# Nanobody mutations against YvoA

The target was the HTH-type transcriptional repressor YvoA from Actinomycetota.

Target sequence: MRRRGIGTQVVHGRVTRNVELTSLYEDLERQGQTPRTEMLSSSRGEADEKVAEALGVEVGSPVLHLTRLRTADGVPLAVLDNVLPEPFVDLDPDDLATHGLYQLLRGRGVIMRVAKQRIGARAATASEARLLDLPRGGAVLTMSRTAFDSSGRAVEYGQHCYRPDLYSFEITLVDR

Starting nanobody, numbered sequentially along the chain: EVQLVESGGGLVQAGGSLRLSCVASGIISSLPLAAWYRQPPGNERDWVATIGYVRTNYADSVKGRFTVSRDNAKNTLYLQMNSLEPEDTATYYCWDYYNKIWGQGTLVTVSS

Computed backbone of the complex, before any changes:
């Protein structure tokens, strides 16, 4: 197994800039705290029309639904809904307690190349407000994302909501 | 511009109590999500307590001894520290999650 070194991480090539979330807690990780992700639910089901369209599968196709809560230092930050198609419907929820979703997908040979994201805002549902410690009628920042592998197949459809007081989207636009 | 100023630190004997204050100033008149952290001498900054809209949360090491509270009319965050132990010796900082700012800190020294 090769030891990682500084020189082996230099990569040049075409750069696709995705919108990245800024998190107050990512800066705080360097100060000795680690964000936690907690599994709220994991269930197998069938793709409805919205999920089928997002994933490019037929309505009724098998999918895995995941709902997770991200916290750090006692603060709920985001509710993360993910839907995974075959062949990922058999992911073990216990592995997601100790590994990142994309880490597990890479372990299965997935090379993600493109993601399509939609960013928005709305009022939190009652359930979201309780989970995120928001006042009644509080706003959430939303992101939906479909990630695609190197063959153009969708591997994950995410629908996330975030506390807008703790997150902002930052996009670097490059003029050619 | 928002500034955070901590006060109330000092020297106290083990078993004693202190109340820390963190006053926010500037145009923003509230601290809707705020926290206390502490940095023991020679160590990294540790989380102590967080106060949000409806919840408070505490690190295990202080639960039952420390209480965080807020007075929105005075734009002030408090940390009531009881049953202090020498391990509580640290510089205590107030953190505003929204503006990403720290106060300058207030030193608490707990002697045997």
């Amino acid at each position: 197994m090769r030891r990682r070194g500084i020189g082996t991480q230099v990569v040049h090539g075409r750069v696709t800039r995705n919108v990245e979330l800024t998190s107050l807690y990512e800066d705080l990780e360097r100060q000795g705290q680690t964000p936690r992700t907690e599994m709220l639910s994991s269930s197998r089901g069938e793709a409805d029309e919205k999920v089928a369209e997002a994933l490019g599968v037929e309505v009724g196709s098998p999918v895995l639904h995941l709902t997770r809560l991200r916290t750090a230092d006692g603060v709920p930050l985001a509710v993360l809904d993910n839907v995974l198609p075959e062949p990922f419907v058999d992911l073990d929820p216990d592995d997601l307690a100790t590994h990142g979703l994309y880490q597990l997908l890479r372990g299965r040979g997935v090379i993600m190349r493109v993601a399509k994201q939609r960013i928005g805002a709305r009022a939190a549902t009652a359930s979201e407000a309780r989970l995120l410690d928001l006042p009644r009628g509080g706003a959430v920042l939303t992101m939906s994302r479909t990630a695609f592998d190197s063959s153009g197949r969708a591997v994950e459809y995410g629908q996330h909501c975030y506390r807008p007081d703790l997150y902002s989207f930052e996009i670097t636009l490059v003029d050619r | 511009e928002v500034q955070l100023v901590e006060s109330g630190g000092g020297l106290v004997q083990a078993g004693g109590s202190l109340r820390l204050s963190c006053v926010a100033s500037g145009i923003i008149s509230s601290l809707p999500l705020a926290a206390w952290y502490r940095q023991p001498p020679g160590n990294e900054r540790d989380w102590v307590a967080t106060i949000g809209y409806v919840r408070t949360n505490y690190a295990d090491s202080v639960k039952g001894r420390f209480t965080v509270s807020r007075d929105n009319a005075k734009n002030t965050l408090y940390l009531q520290m009881n049953s202090l132990e020498p391990e509580d010796t640290a510089t205590y900082y107030c953190w505003d999650y929204y503006n990403k700012i720290w106060g300058q800190g207030t030193l608490v020294t707990v002697s045997s």

All structures and binding outcomes here were computed, and none was measured in an assay.

## p.Tyr53Ser

Binder Tyr53, in CDR2, had no dependable contacts, because the starting design lacked a convincing pose. The way I see it, p.Tyr53Ser was a non-event for predicted binding. Ser53 made a backbone hydrogen bond to target Asp133, but the starting design remained the current lead.

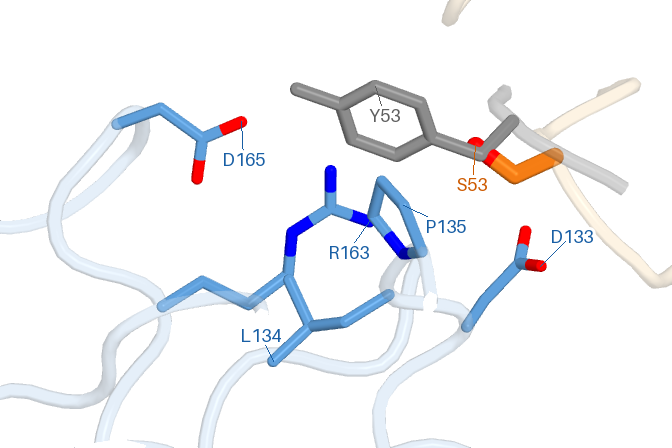
p.Tyr53Ser with target Asp133, Leu134 and Pro135, showing the old side chain in gray, the new in orange and the target's residues in blue. Only one of the repeated predictions is pictured each time, with dashes for its possible hydrogen bonds; a bond that most other predictions lack is treated as absent in the text.

## p.Val54Arg

The neighboring binder residue, Val54, likewise had no established partners. With p.Val54Arg, predicted binding came out stronger, and this mutant became the current lead. Arg54 hydrogen-bonded through its backbone to target Asp133 and also bonded to the backbone of target Leu134. A polar side chain probably suited this acidic loop better than a branched, greasy one.

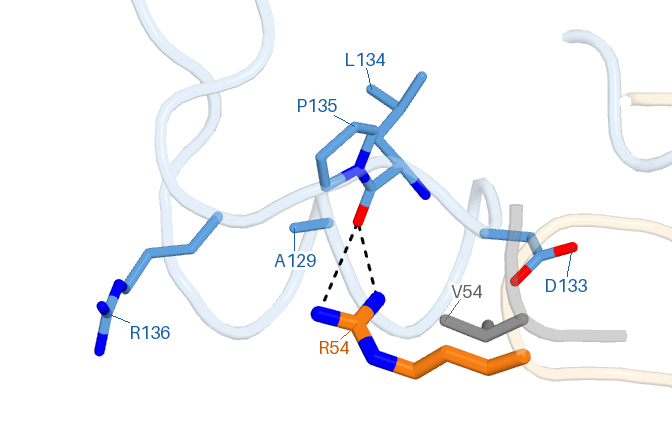
p.Val54Arg with target Ala129, Asp133 and Leu134.

## p.Tyr53Arg

Binder Tyr53 now lay against target Asp133, Leu134 and Pro135, with a backbone hydrogen bond to Asp133. Following p.Tyr53Arg, predicted binding was enhanced, and the mutation was kept.

Arg53 retained all but the Leu134 contact. Binder Arg54 gained a salt bridge to target Asp133 and binder Thr50 settled against target Gly74, although binder Arg55 lost contacts. The benefit may have come from these surrounding adjustments.

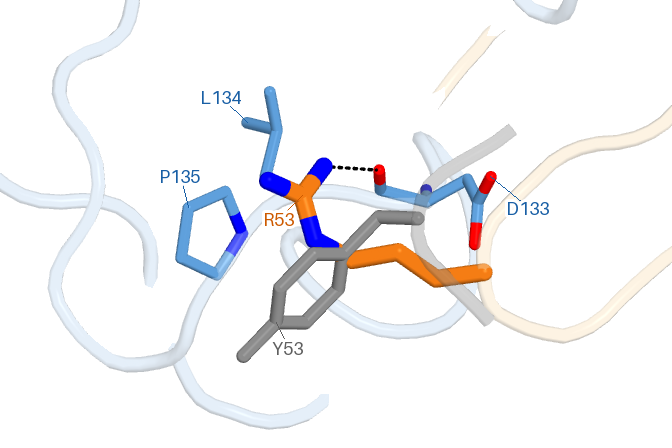
p.Tyr53Arg with target Asp133, Leu134 and Pro135.

## p.Thr50Met/p.Gly52Asp

In CDR2, Thr50 hydrogen-bonded to the backbone of target Asp73 and rested on Gly74, while binder Gly52 only grazed target Asp133. In simulations, the double mutant was predicted to bind far less favorably than the current lead. No reliable pose remained. Methionine may have crowded the target, or aspartate may have repelled its Asp133, but the effects could not be separated.

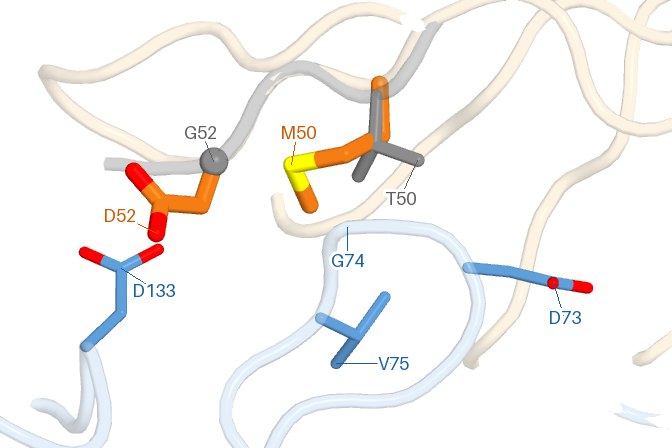
p.Thr50Met/p.Gly52Asp laid onto the earlier pose, with target Asp73, Gly74, Val75 and Asp133.

## p.Tyr98Phe

Tyr98, in CDR3, hydrogen-bonded to target Arg163. For p.Tyr98Phe, the predicted verdict was severe impairment, with no convincing pose. Phenylalanine lacks tyrosine's hydroxyl, and a wholly nonpolar ring may have been a poor neighbor for this charged patch.

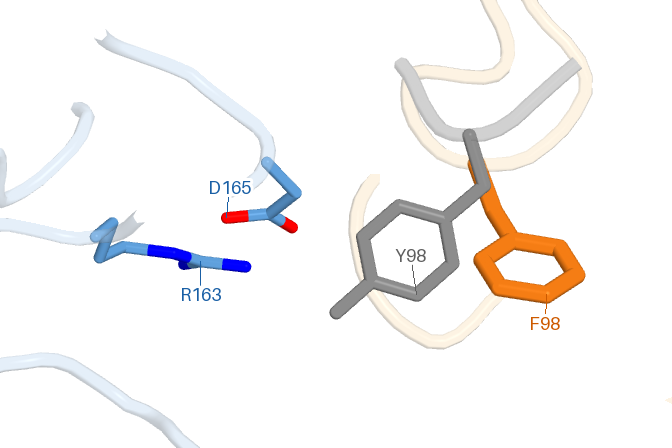
p.Tyr98Phe with target Arg163 and Asp165.

## p.Arg54His

Binder Arg54 hydrogen-bonded to the backbones of target Ala129 and Leu134, and held Asp133 by a salt bridge and a backbone hydrogen bond. With p.Arg54His, the modelled association seemed to hold, and the current lead stayed. His54 rested on Asp133 and kept only the backbone bond to it, suggesting that arginine's extra bonds were dispensable.

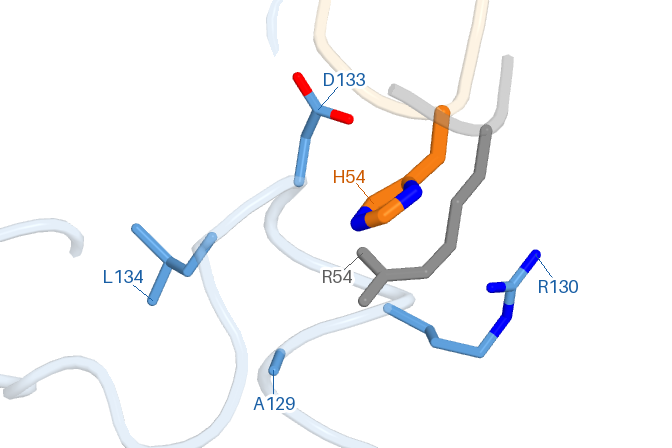
p.Arg54His with target Ala129, Asp133 and Leu134.

## p.Arg53Glu

Binder Arg53 touched target Asp133 and Pro135 and made a backbone hydrogen bond to Asp133. I read p.Arg53Glu as neutral for predicted binding, and it was not kept. The pose shifted and some contacts elsewhere disappeared, but Glu53 preserved the local ones. A side chain long enough to reach the proline apparently mattered more than charge.

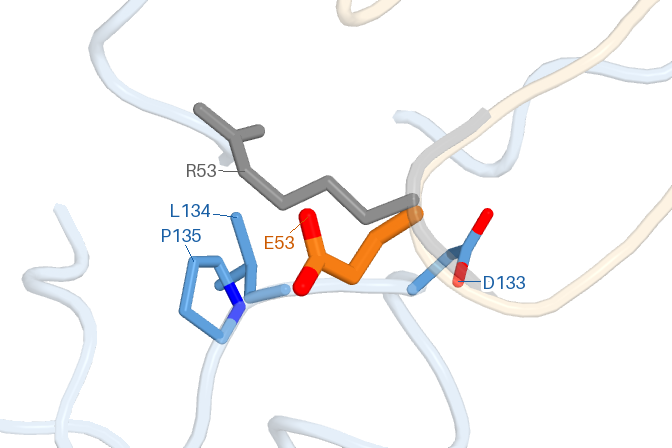
p.Arg53Glu, with the old binder laid onto the new pose, beside target Asp133, Leu134 and Pro135.

## p.Tyr98Arg

This mutation replaced binder Tyr98, the hydrogen-bond partner of target Arg163. With p.Tyr98Arg, predicted binding came out about equal to the current lead, which stayed.

Arg98 found no steady partner, while binder Arg55 regained a bond to the backbone of target Arg130. The tyrosine's hydrogen bond was thus not essential. Perhaps flexible, polar arginine could turn toward water where phenylalanine could not, though the contacts did not settle this.

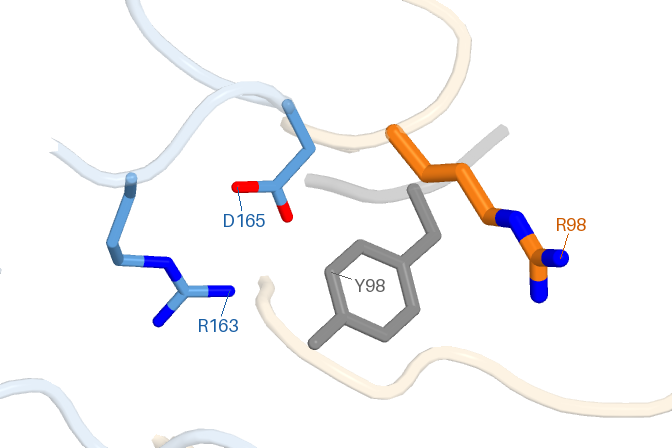
p.Tyr98Arg with target Arg163 and Asp165.

## p.Asn57Tyr

Asn57, in CDR2, sat against target Gly74 and hydrogen-bonded to its backbone. Following p.Asn57Tyr, predicted binding was sharply reduced, and no dependable pose emerged. Glycine lets a partner approach the backbone closely, which probably left too little room for an aromatic ring.

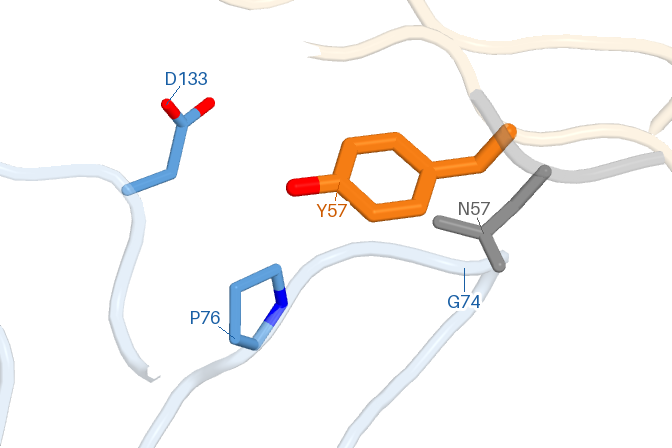
p.Asn57Tyr with target Gly74, Pro76 and Asp133.

## p.Thr50Arg/p.Tyr97His

Binder Thr50 contacted target Asp73 and Gly74, while Tyr97, in CDR3, leaned on target Val75 and Leu166. In simulations, this double mutant was predicted to bind far less favorably than the current lead and had no credible pose. Arginine added bulk and histidine put a more polar ring against hydrophobic residues, so either could have been responsible.

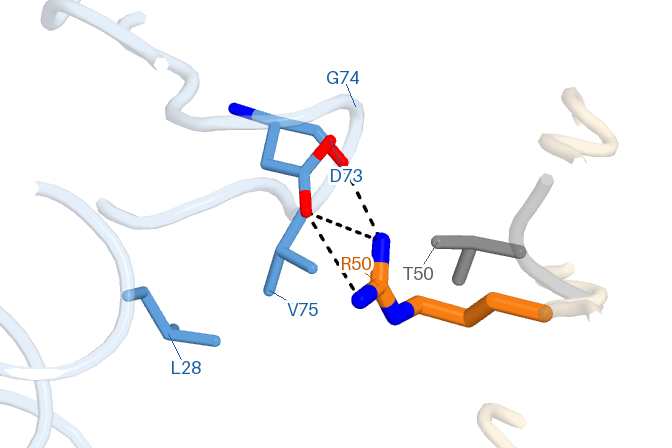
The p.Thr50Arg mutation with target Leu28, Asp73, Gly74 and Val75.

## p.Asn57Ser

Binder Asn57 still touched target Gly74 and bonded to its backbone. For p.Asn57Ser, the predicted verdict was improvement, making this the current lead.

Ser57 kept the contact without the hydrogen bond. The pose shifted, bringing binder Arg55 against target Pro76. Target Arg36 lost both a salt bridge with binder Asp60 and an unfavorable closeness to binder Lys63. Given the tyrosine result, a smaller side chain probably allowed a better fit.

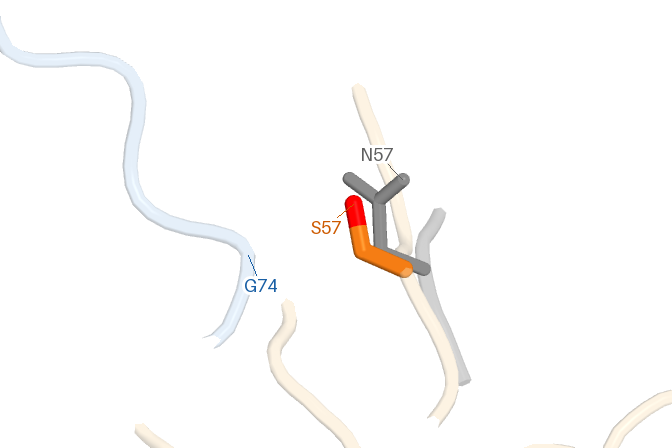
p.Asn57Ser with target Gly74.

## p.Arg54Gln

Binder Arg54 engaged target Ala129, Asp133 and Leu134, including the salt bridge to Asp133. With p.Arg54Gln, the modelled association seemed to hold, and arginine stayed. Gln54 kept only the backbone hydrogen bond to Asp133, again suggesting that the main chain did much of the work.

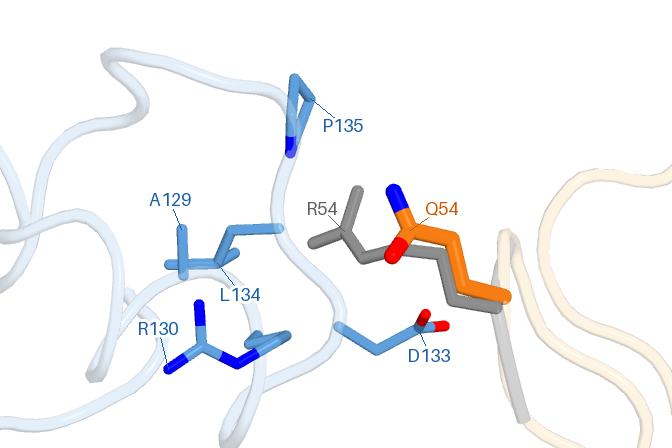
p.Arg54Gln with target Ala129, Asp133 and Leu134.

## p.Thr50His

Binder Thr50 bonded to the backbone of target Asp73 and nestled against Gly74. To my eye, p.Thr50His was a large loss for predicted binding. The mutant had no trustworthy pose. Histidine can form hydrogen bonds, but its ring was probably too large for the space around threonine.

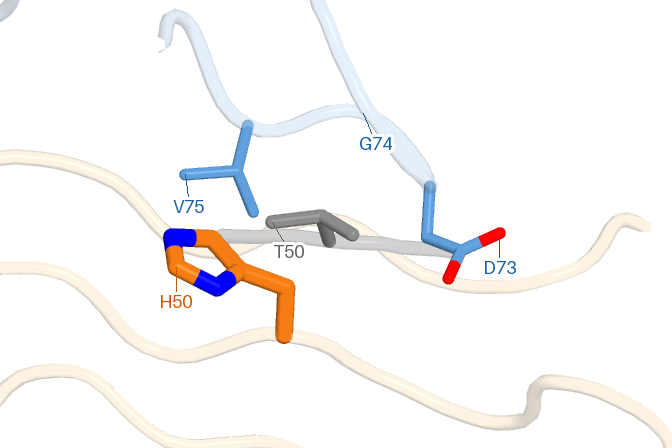
p.Thr50His with target Asp73, Gly74 and Val75.

## p.Arg53Ser

Binder Arg53 rested on target Pro135 and made its backbone bond to Asp133. With p.Arg53Ser, predicted binding came out weaker than for the current lead. Ser53 added a hydrogen bond to Asp133 but lost the proline contact, and binder Arg55 left target Pro76. The bond apparently could not repay the lost packing, which the poorly docked starting design may have had little of to lose.

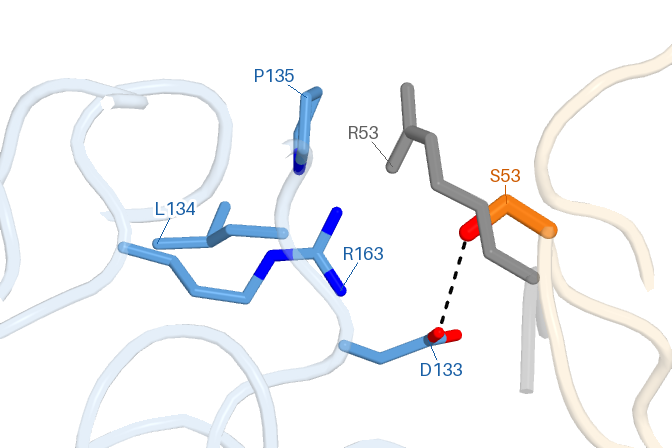
p.Arg53Ser with target Asp133, Leu134 and Pro135.

## p.Arg53Tyr/p.Tyr97Phe

Binder Arg53 contacted target Asp133 and Pro135, while binder Tyr97 now lay against target Leu24, Leu28 and Val75. Following p.Arg53Tyr/p.Tyr97Phe, predicted binding was enhanced, and both mutations entered the current lead.

The restored Tyr53 covered target Asp133, Leu134 and Pro135, and Phe97 kept Leu28 and Val75. Binder Arg55 gained a backbone bond to target Asp133, while binder Arg54 lost its salt bridge and its bond to target Ala129. Broader packing at 53 or a greasier ring at 97 could have helped, but neither was tested alone in this background.

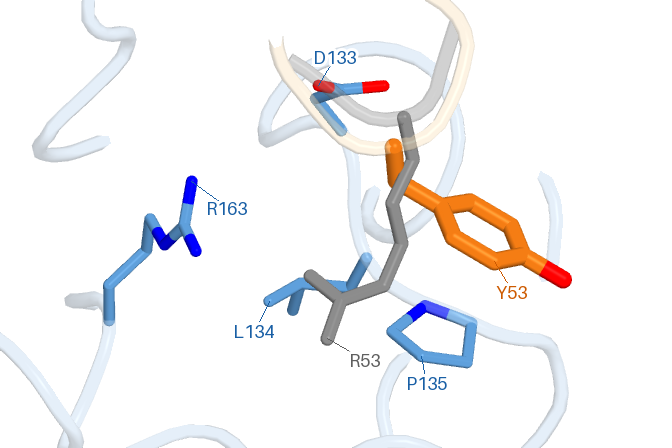
The p.Arg53Tyr mutation with target Asp133, Leu134 and Pro135.

## p.Leu33Asp

Leu33, in CDR1, made hydrophobic contact with target Val75 and Leu166. In simulations, the p.Leu33Asp mutant was predicted to bind less favorably than the current lead.

Asp33 formed a salt bridge with target Arg163 but sat near the like charges of target Asp133 and Asp165. Binder Tyr98 lost its hydrogen bonds, and binder Ser57 left target Gly74. Repulsion and lost packing probably outweighed the new bridge.

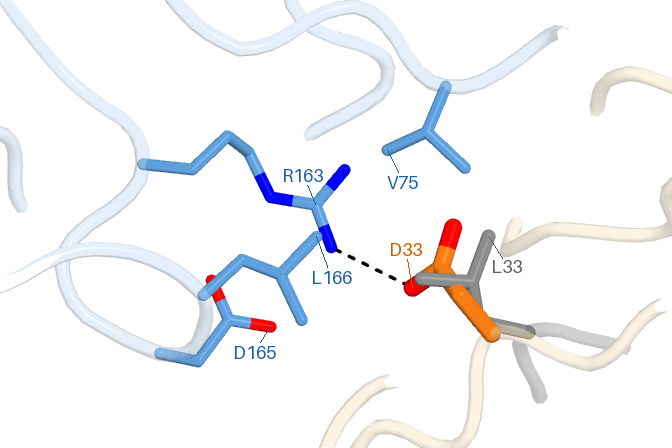
p.Leu33Asp with target Val75, Arg163, Asp165 and Leu166.

## p.Arg54Glu

Binder Arg54 retained its backbone bond to target Asp133 and a bond to the backbone of Leu134. For p.Arg54Glu, the predicted verdict was no change, so arginine remained. Glu54 kept the Asp133 bond. Even charge reversal was tolerated, consistent with a position that relied mainly on its backbone.

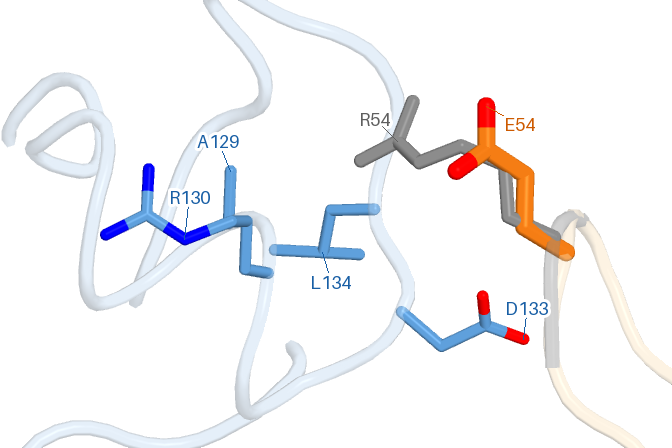
p.Arg54Glu with target Ala129, Asp133 and Leu134.

## p.Thr50Arg

Binder Thr50 still held the backbone of target Asp73 and touched Gly74. With p.Thr50Arg, the modelled association seemed to deteriorate badly, leaving no reliable pose. Arginine alone was enough for this, despite the acidic target residue nearby, probably because it could not fit. The earlier double mutant therefore said little about His97.

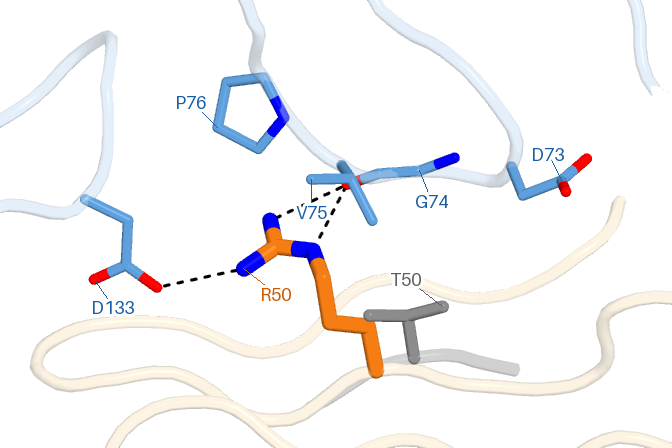
p.Thr50Arg with target Asp73, Gly74 and Val75.

## What YvoA wants from a binder

The best design carried p.Val54Arg/p.Asn57Ser/p.Tyr97Phe, with position 53 back at tyrosine. Its predicted binding was far better than the starting design's, and its interface was modelled with moderate confidence.

Final sequence: EVQLVESGGGLVQAGGSLRLSCVASGIISSLPLAAWYRQPPGNERDWVATIGYRRTSYADSVKGRFTVSRDNAKNTLYLQMNSLEPEDTATYYCWDFYNKIWGQGTLVTVSS

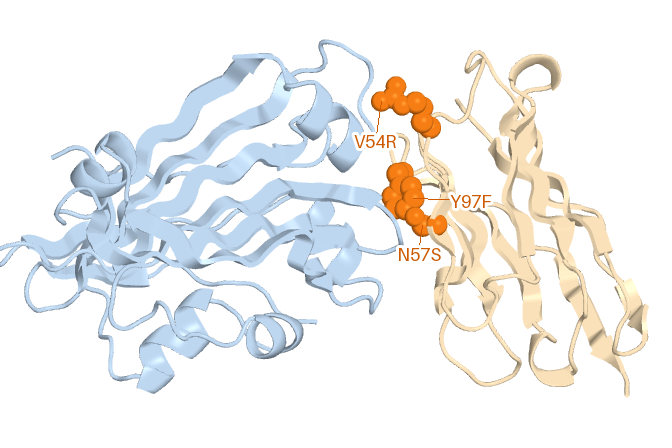
The final complex, with the target in pale blue, the binder in pale orange and side chains that differ from the start as orange spheres.

Against target Asp73 and Gly74, the predictions favored small binder side chains: threonine at 50 and serine at 57. Every bulkier replacement tried at these positions came with a lost pose. Framework Tyr37 and Trp47 also held this loop, though neither was varied.

Along target Asp133 to Pro135, they favored backbone hydrogen bonds from binder positions 53 to 55. Position 53 did best with a side chain large enough to reach the proline, while 54 accepted every polar residue tried, whatever its charge.

Hydrophobic binder residues, Leu33 and Phe97, covered target Leu28, Val75 and Leu166. Binder Tyr98 bonded to target Arg163 and Asp165, and binder Lys100 made an untested salt bridge to target Asp27. The predictions argued against aspartate at 33, phenylalanine at 98, serine at 53 and added bulk at 50 or 57.